Researcher: The target is a tail assembly chaperone from Streptomycetaceae, possibly a single domain of it: MGEYGTYDPASVRPGAPDRVPPAGALVDSDGNVLPTFDQRHTEPFEGLLYLGALTKTFTWLGHSFVLRTLGPDEQLAIALLVKPYVGTAGEQLAYTTAIAALATVSVDGEELPTPIGEDSQLAEWAHARFNYVKKNWFGFTIAQVFQEFLELEHTVAQVVEAMGKAFGPTDSTPGSNGASE

The starting design is a 72-residue minibinder: SEELAIDILTQIIANIIKHPGLTDDEKEKMIRALFDNFPDQIDAVEKDLEGELLPDQLRLFRRFWNKWKREQ

Co-folded model of the target and the binder:
């Protein structure tokens, strides 16, 4: 089928008065934007509101890993997973394991175990993945995945910070790009 | 790494271009921030977007990029 299927929103919201519903955009019969538009209530791009999860792929020891960024809910779930280990020699390992477990989308195209009802069961989803990785992965694998995740998050943070600066009052930073970091 | 930065830029720009709730002007404003900060990577991003965007979406991106370049 063509690049625009029926009702392609990319062509329906041009020329909004102030980023909000464009005059030429398609809206429902009440003048509300389509449901996808209503899921985001801020016009300025701030952080990852419009980006979704960002991913990276890397190969290690002959296996292909896909990682993704983690949102605040997953980060809070990680804090709960790590809590029993805080103050012990295992604290850092618990944290790196939790990150690897939640951030790994797939290994060689196979998703990690996921409980039924993912959206309504974040804590259960997080525990299942944490226990699986803790039990089954070598520590060197966990460490490598953790390093790759840190690089992903750092790079995303750099790009997002650059976008945020474009909406600031004045950019007097030398280099005007990520190289200034 | 530079390869990762290009990959991340590509994903972000593709998501913005594809976004059904943004006008072309809103898309341009967001994307121009990335041009301003990562100009040396955008030719590689454009190449990767050829595999991610529909033809009109890619034309829109190229319009933004060519306009930005003229303004430099």
């Amino acid at each position: 089928m063509g690049e625009y299927g029926t009702y392609d929103p990319a062509s329906v919201r041009p020329g909004a008065p102030d980023r909000v519903p464009p005059a030429g955009a398609l809206v429902d019969s009440d003048g509300n934007v389509l449901p996808t538009f209503d899921q985001r209530h801020t016009e300025p791009f701030e952080g990852l509101l419009y980006l979704g999860a960002l991913t990276k792929t890397f190969t290690w020891l002959g296996h292909s890993f896909v990682l993704r960024t983690l949102g605040p809910d997953e980060q809070l779930a990680i804090a709960l997973l790590v809590k029993p280990y805080v103050g012990t020699a295992g604290e850092q390992l618990a944290y790196t394991t939790a990150i690897a477990a939640l951030a790994t989308v797939s290994v060689d195209g196979e998703e990690l175990p996921t409980p039924i009802g993912e959206d309504s069961q974040l804590a259960e989803w997080a525990h299942a993945r944490f226990n699986y990785v803790k039990k089954n992965w070598f520590g060197f694998t966990i460490a490598q995945v953790f390093q790759e995740f840190l690089e992903l998050e750092h790079t995303v943070a750099q790009v997002v910070e650059a976008m945020g600066k474009a909406f600031g009052p004045t950019d007097s930073t030398p280099g005007s790009n990520g190289a200034s970091e | 790494s530079e390869e990762l930065a290009i990959d991340i830029l590509t994903q972000i720009i593709a998501n913005i271009i594809k976004h059904p709730g943004l006008t072309d002007d809103e898309k341009e404003k967001m994307i121009r921030a990335l041009f301003d900060n990562f100009p040396d990577q955008i030719d590689a991003v454009e190449k990767d977007l050829e595999g991610e965007l529909l033809p009109d979406q890619l034309r829109l991106f190229r319009r933004f990029w060519n306009k930005w370049k003229r303004e430099q």

How does it sit?

Modeller: Structures and binding effects here are all predicted, with no binder made or tested. The binder's first helix lays Leu4, Ile8, Leu9 and Ile12 along a surface formed by target Leu51, Leu54 and the helix bearing Thr155 and Val159. Binder Gln11 and Asn15 hydrogen-bond to the target's 51–55 stretch, while its second helix reaches target Ala162, Met163 and Ala166.

Researcher: The first candidate is N15R. Binder Asn15 hydrogen-bonds to the backbone of target Leu51. What happens?

Modeller: Predicted affinity is higher, making this the best design so far. Arg15 bonds to the backbones of both Leu51 and Ala53, probably because its long side chain offers several donors to the target loop. The pose also shifts, and binder Ile12 gains target Met163.

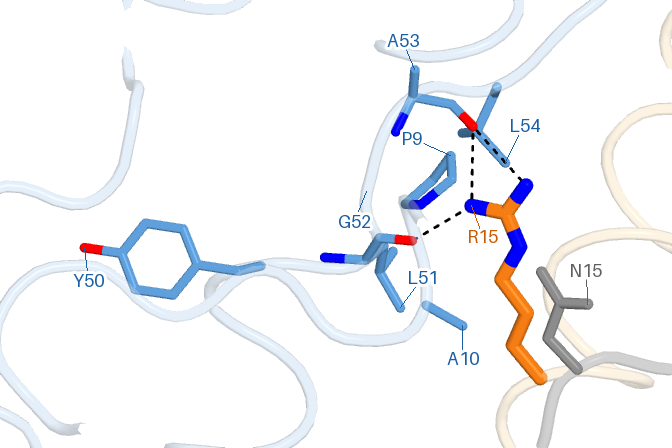
N15R near target Leu51 and Ala53, with the old side chain gray, the new one orange and target residues blue. These views use one predicted model apiece and draw its polar contacts as dashes; the discussion ignores those that don't recur across predictions.

Researcher: What about I8L? In the first helix, Ile8 touches target Leu54, Thr155, Val156 and Val159.

Modeller: That is expected to be a weaker binder, so Ile8 stays. Leucine reaches Leu152 but loses Leu54 and Val159. Isoleucine's branching seems to fit this hydrophobic patch better.

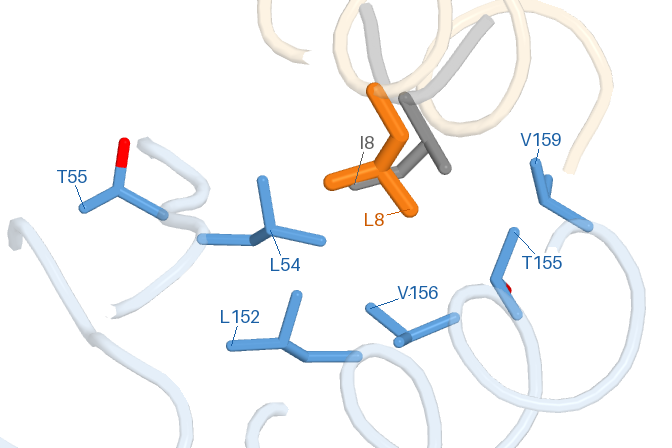
I8L among target Leu54, Leu152, Thr155, Val156 and Val159.

Researcher: On the second helix, Ala33 rests against target Ala166. How does A33Q fare?

Modeller: It is level by the score and is not kept. Glutamine still touches only Ala166, so its polar tip apparently finds no partner.

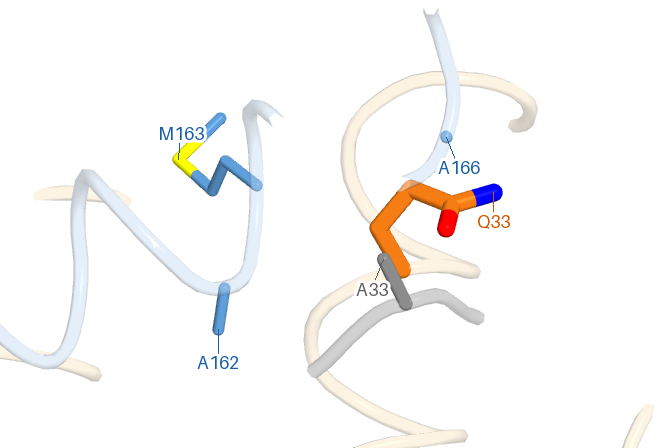
A33Q beside target Ala162, Met163 and Ala166.

Researcher: And L4Y? Leu4, early in the first helix, packs against target Lys56, Glu151 and Thr155.

Modeller: Predicted affinity is far lower, and Leu4 remains. Tyrosine keeps those neighbours and adds hydrogen bonds to Lys56 and Glu148, while binder Ala33 loses target Ala166. The contacts don't readily explain so large a drop.

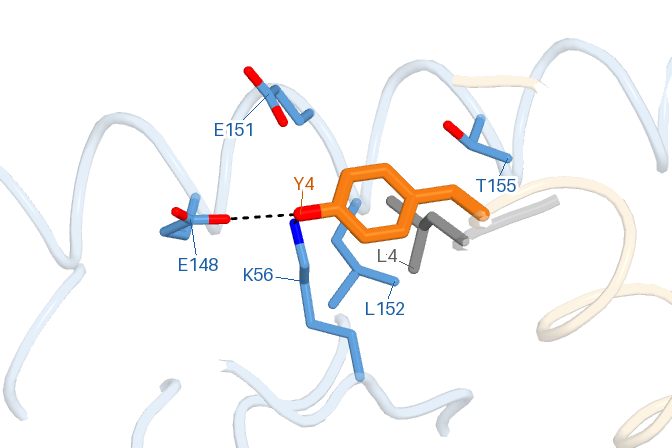
L4Y with target Lys56, Glu148, Glu151 and Thr155.

Researcher: Gln11, in the same helix, touches target Leu54 and hydrogen-bonds to Thr155's strand-borne neighbour Thr55, including its backbone. What does Q11Y do?

Modeller: It is far inferior by the score and is dropped. No reliable pose emerges, so its contacts are unknown. A rigid ring may be unable to reproduce the amide's hydrogen bonds.

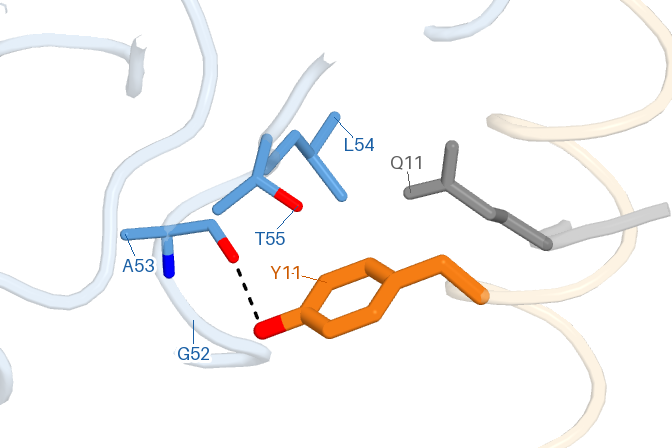
Q11Y near target Gly52, Ala53, Leu54 and Thr55.

Researcher: In the best design so far, second-helix Lys29 lies against target Phe167. What about K29F?

Modeller: Predicted affinity is about the same, so Lys29 stays. Phenylalanine also meets Phe167. Elsewhere, binder Pro20 gains target Tyr4 and binder Ala33 loses target Ala166. Lysine's hydrocarbon stem may serve as well as a ring.

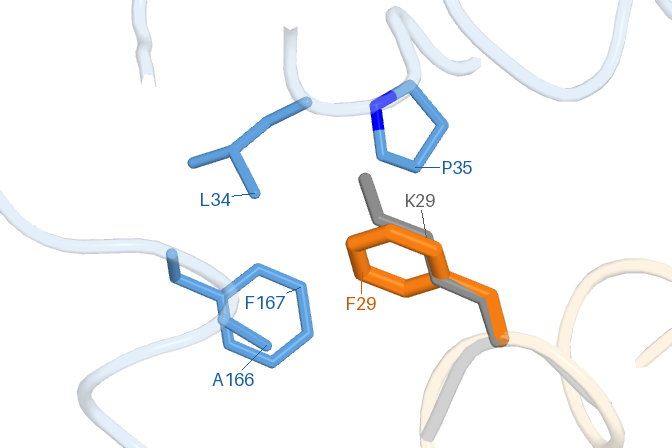
K29F by target Ala166 and Phe167, with the old binder overlaid on the new pose.

Researcher: How about H19N? His19, in the loop after the first helix, contacts target His41.

Modeller: The candidate is expected to bind about as well, and is set aside. The pose shifts and asparagine only grazes target Gly47, suggesting the His41 contact contributes little.

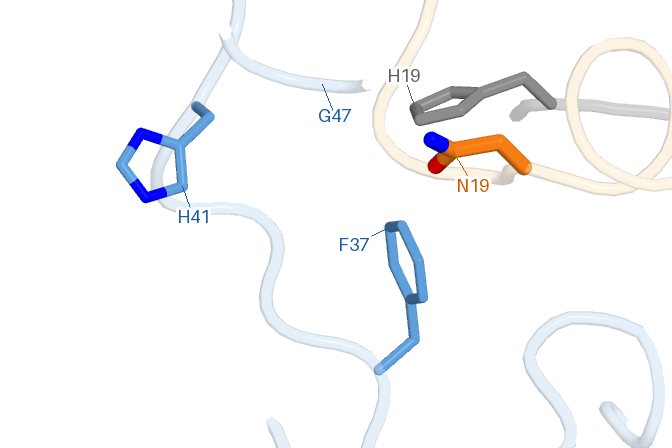
H19N near target Phe37, His41 and Gly47.

Researcher: Ala5, in the first helix, just brushes target Thr155. What comes of A5L?

Modeller: A stronger binder is expected, and it joins Arg15 in the best design so far. Leucine packs against Thr155, likely filling space that alanine's methyl group cannot reach.

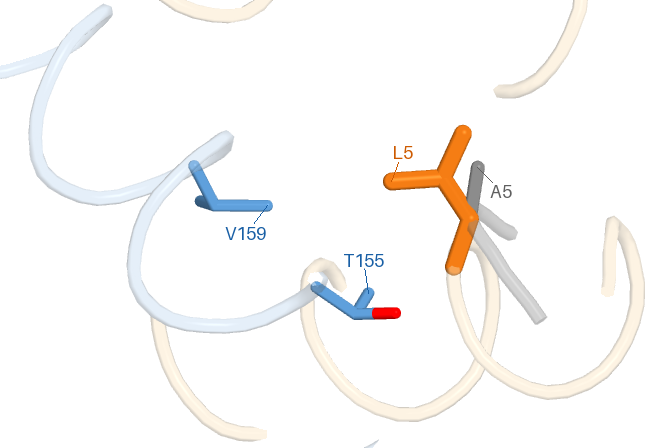
A5L next to target Thr155 and Val159.

Researcher: Back to binder Ala33 and its contact with target Ala166: what about A33V?

Modeller: The score shows no real difference, so alanine remains. Valine adds target Met163 and Phe167, yet does no better. Together with the glutamine result, this suggests a tolerant position.

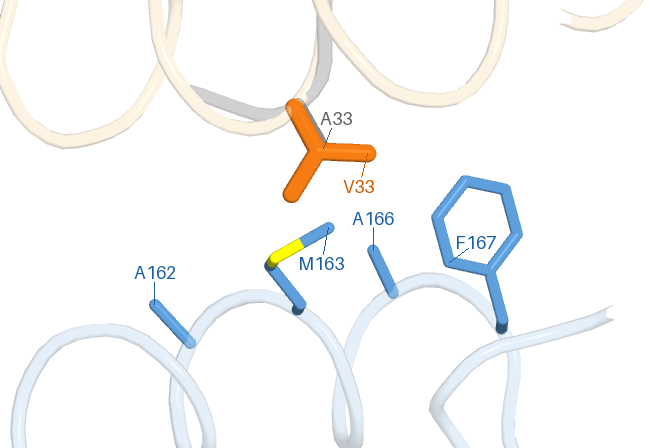
A33V by target Met163, Ala166 and Phe167, with the old binder overlaid.

Researcher: Gly21, in the binder's loop, makes glancing contact with target Pro44. And G21F?

Modeller: Predicted affinity hardly moves, and Gly21 stays. The ring settles against target Pro35, perhaps too peripheral a contact to matter.

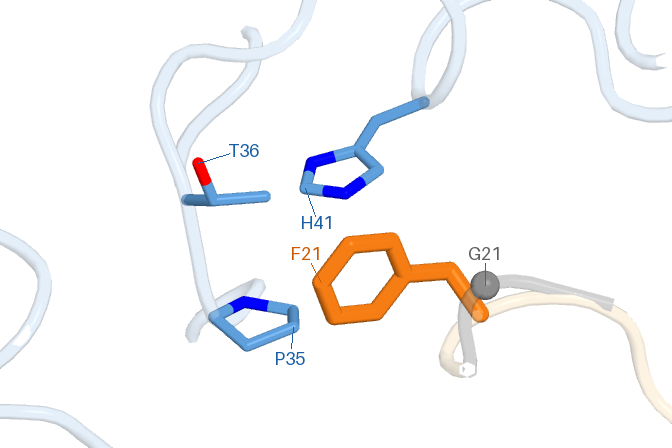
G21F near target Pro35, Thr36 and His41, with the old binder overlaid.

Researcher: First-helix Asp7 skims target Thr55 and Lys56. How does D7S compare?

Modeller: It is comparable by the score and not adopted. Serine only grazes Thr55, while binder Ile16 gains target Leu48. The aspartate's charge seems to add little, despite the nearby lysine.

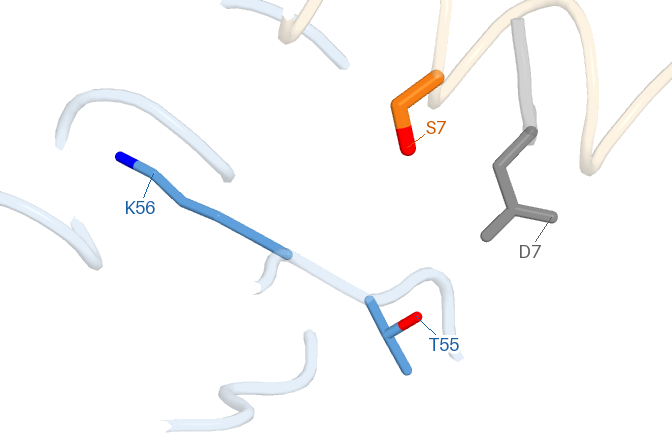
D7S beside target Thr55 and Lys56.

Researcher: And D7T, replacing that same lightly touching aspartate?

Modeller: Predicted affinity is essentially unchanged, so Asp7 stays. Threonine too makes only faint contact with target Thr55, consistent with a position at the interface's rim.

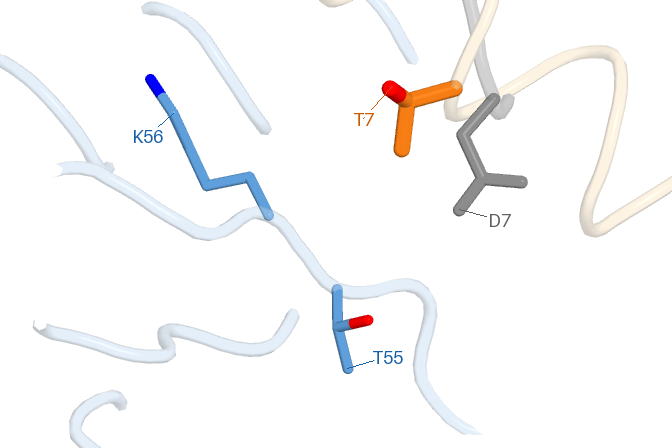
D7T beside target Thr55 and Lys56.

Researcher: What about Q11N, at the glutamine that touches target Leu54 and hydrogen-bonds to Thr55?

Modeller: This candidate is inferior by the score, and Gln11 is retained. Asparagine keeps Leu54 but loses the Thr55 bonds. The pose shifts, with binder Ile8 leaving target Leu54 and binder Ile12 leaving target Leu51. Given the tyrosine result too, the site probably needs an amide with glutamine's reach.

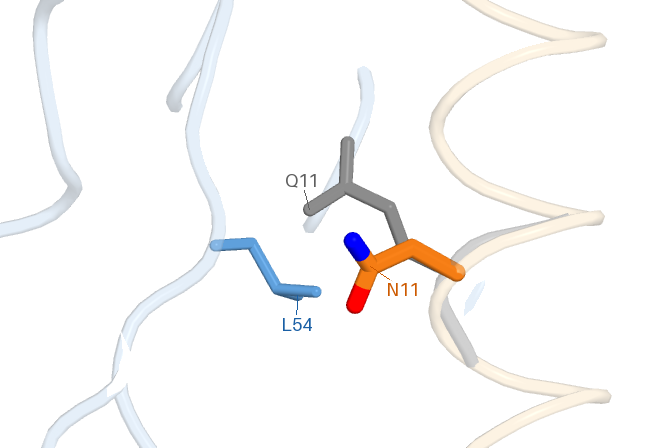
Q11N at target Leu54, with the old binder overlaid.

Researcher: Asn37, on the second helix, sits against target Ala162. What does N37D do?

Modeller: It is superior by the score and enters the best design so far, alongside Leu5 and Arg15. Aspartate keeps Ala162 and forms a salt bridge with target Lys165, while binder Ala33 gains target Met163. As the two side chains are similar in size, the charge is the likely cause.

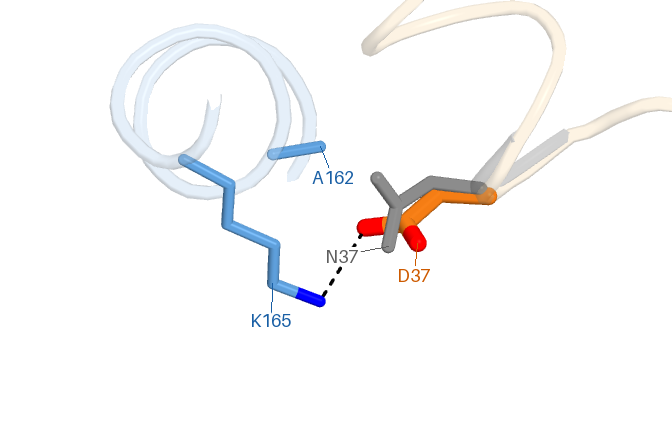
N37D with target Ala162 and Lys165, with the old binder overlaid.

Researcher: Met30, also on the second helix, now touches target Gly47, Met163 and Phe167. What about M30I?

Modeller: Predicted affinity is higher, and the substitution is kept. Isoleucine holds Met163 and Phe167 and trades Gly47 for Leu48, so a compact, branched side chain may suit this hydrophobic cluster. Other contacts move too: binder Ile8 swaps target Leu54 for Leu152, Arg15 loses its packing against target Leu51 but keeps its hydrogen bonds, and Ala33 leaves target Met163.

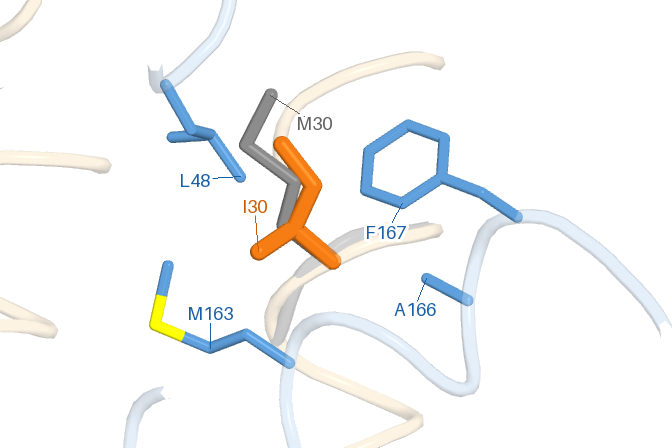
M30I among target Leu48, Met163, Ala166 and Phe167, with the old binder overlaid.

Researcher: Which design comes out best overall?

Modeller: The one carrying A5L, N15R, M30I and N37D: SEELLIDILTQIIARIIKHPGLTDDEKEKIIRALFDDFPDQIDAVEKDLEGELLPDQLRLFRRFWNKWKREQ

It is expected to be a far stronger binder than the starting design, and its interface is predicted with confidence.

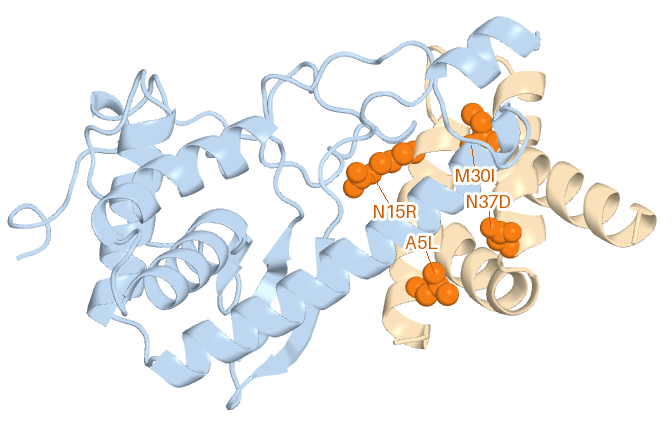
The final complex, with the target pale blue, the binder pale orange and the substituted side chains as orange spheres.

Researcher: So what does this target want from a binder?

Modeller: The predictions favor aliphatic side chains along the target helix from Leu152 to Phe167: leucine at binder positions 4 and 5, and isoleucine at 8 and 30. Binder Leu9, Ile12, Leu34 and Phe38 also pack there, though no substitution probes them. Around that core, they favor glutamine at 11 for target Thr55, arginine at 15 for the backbones of target Leu51 and Ala53, and aspartate at 37 for target Lys165.

They argue against tyrosine at 4 or 11, a shorter amide at 11, and leucine at 8. The substitutions at 7, 19, 21, 29 and 33 make little predicted difference, so an added contact alone is no reason to expect tighter binding.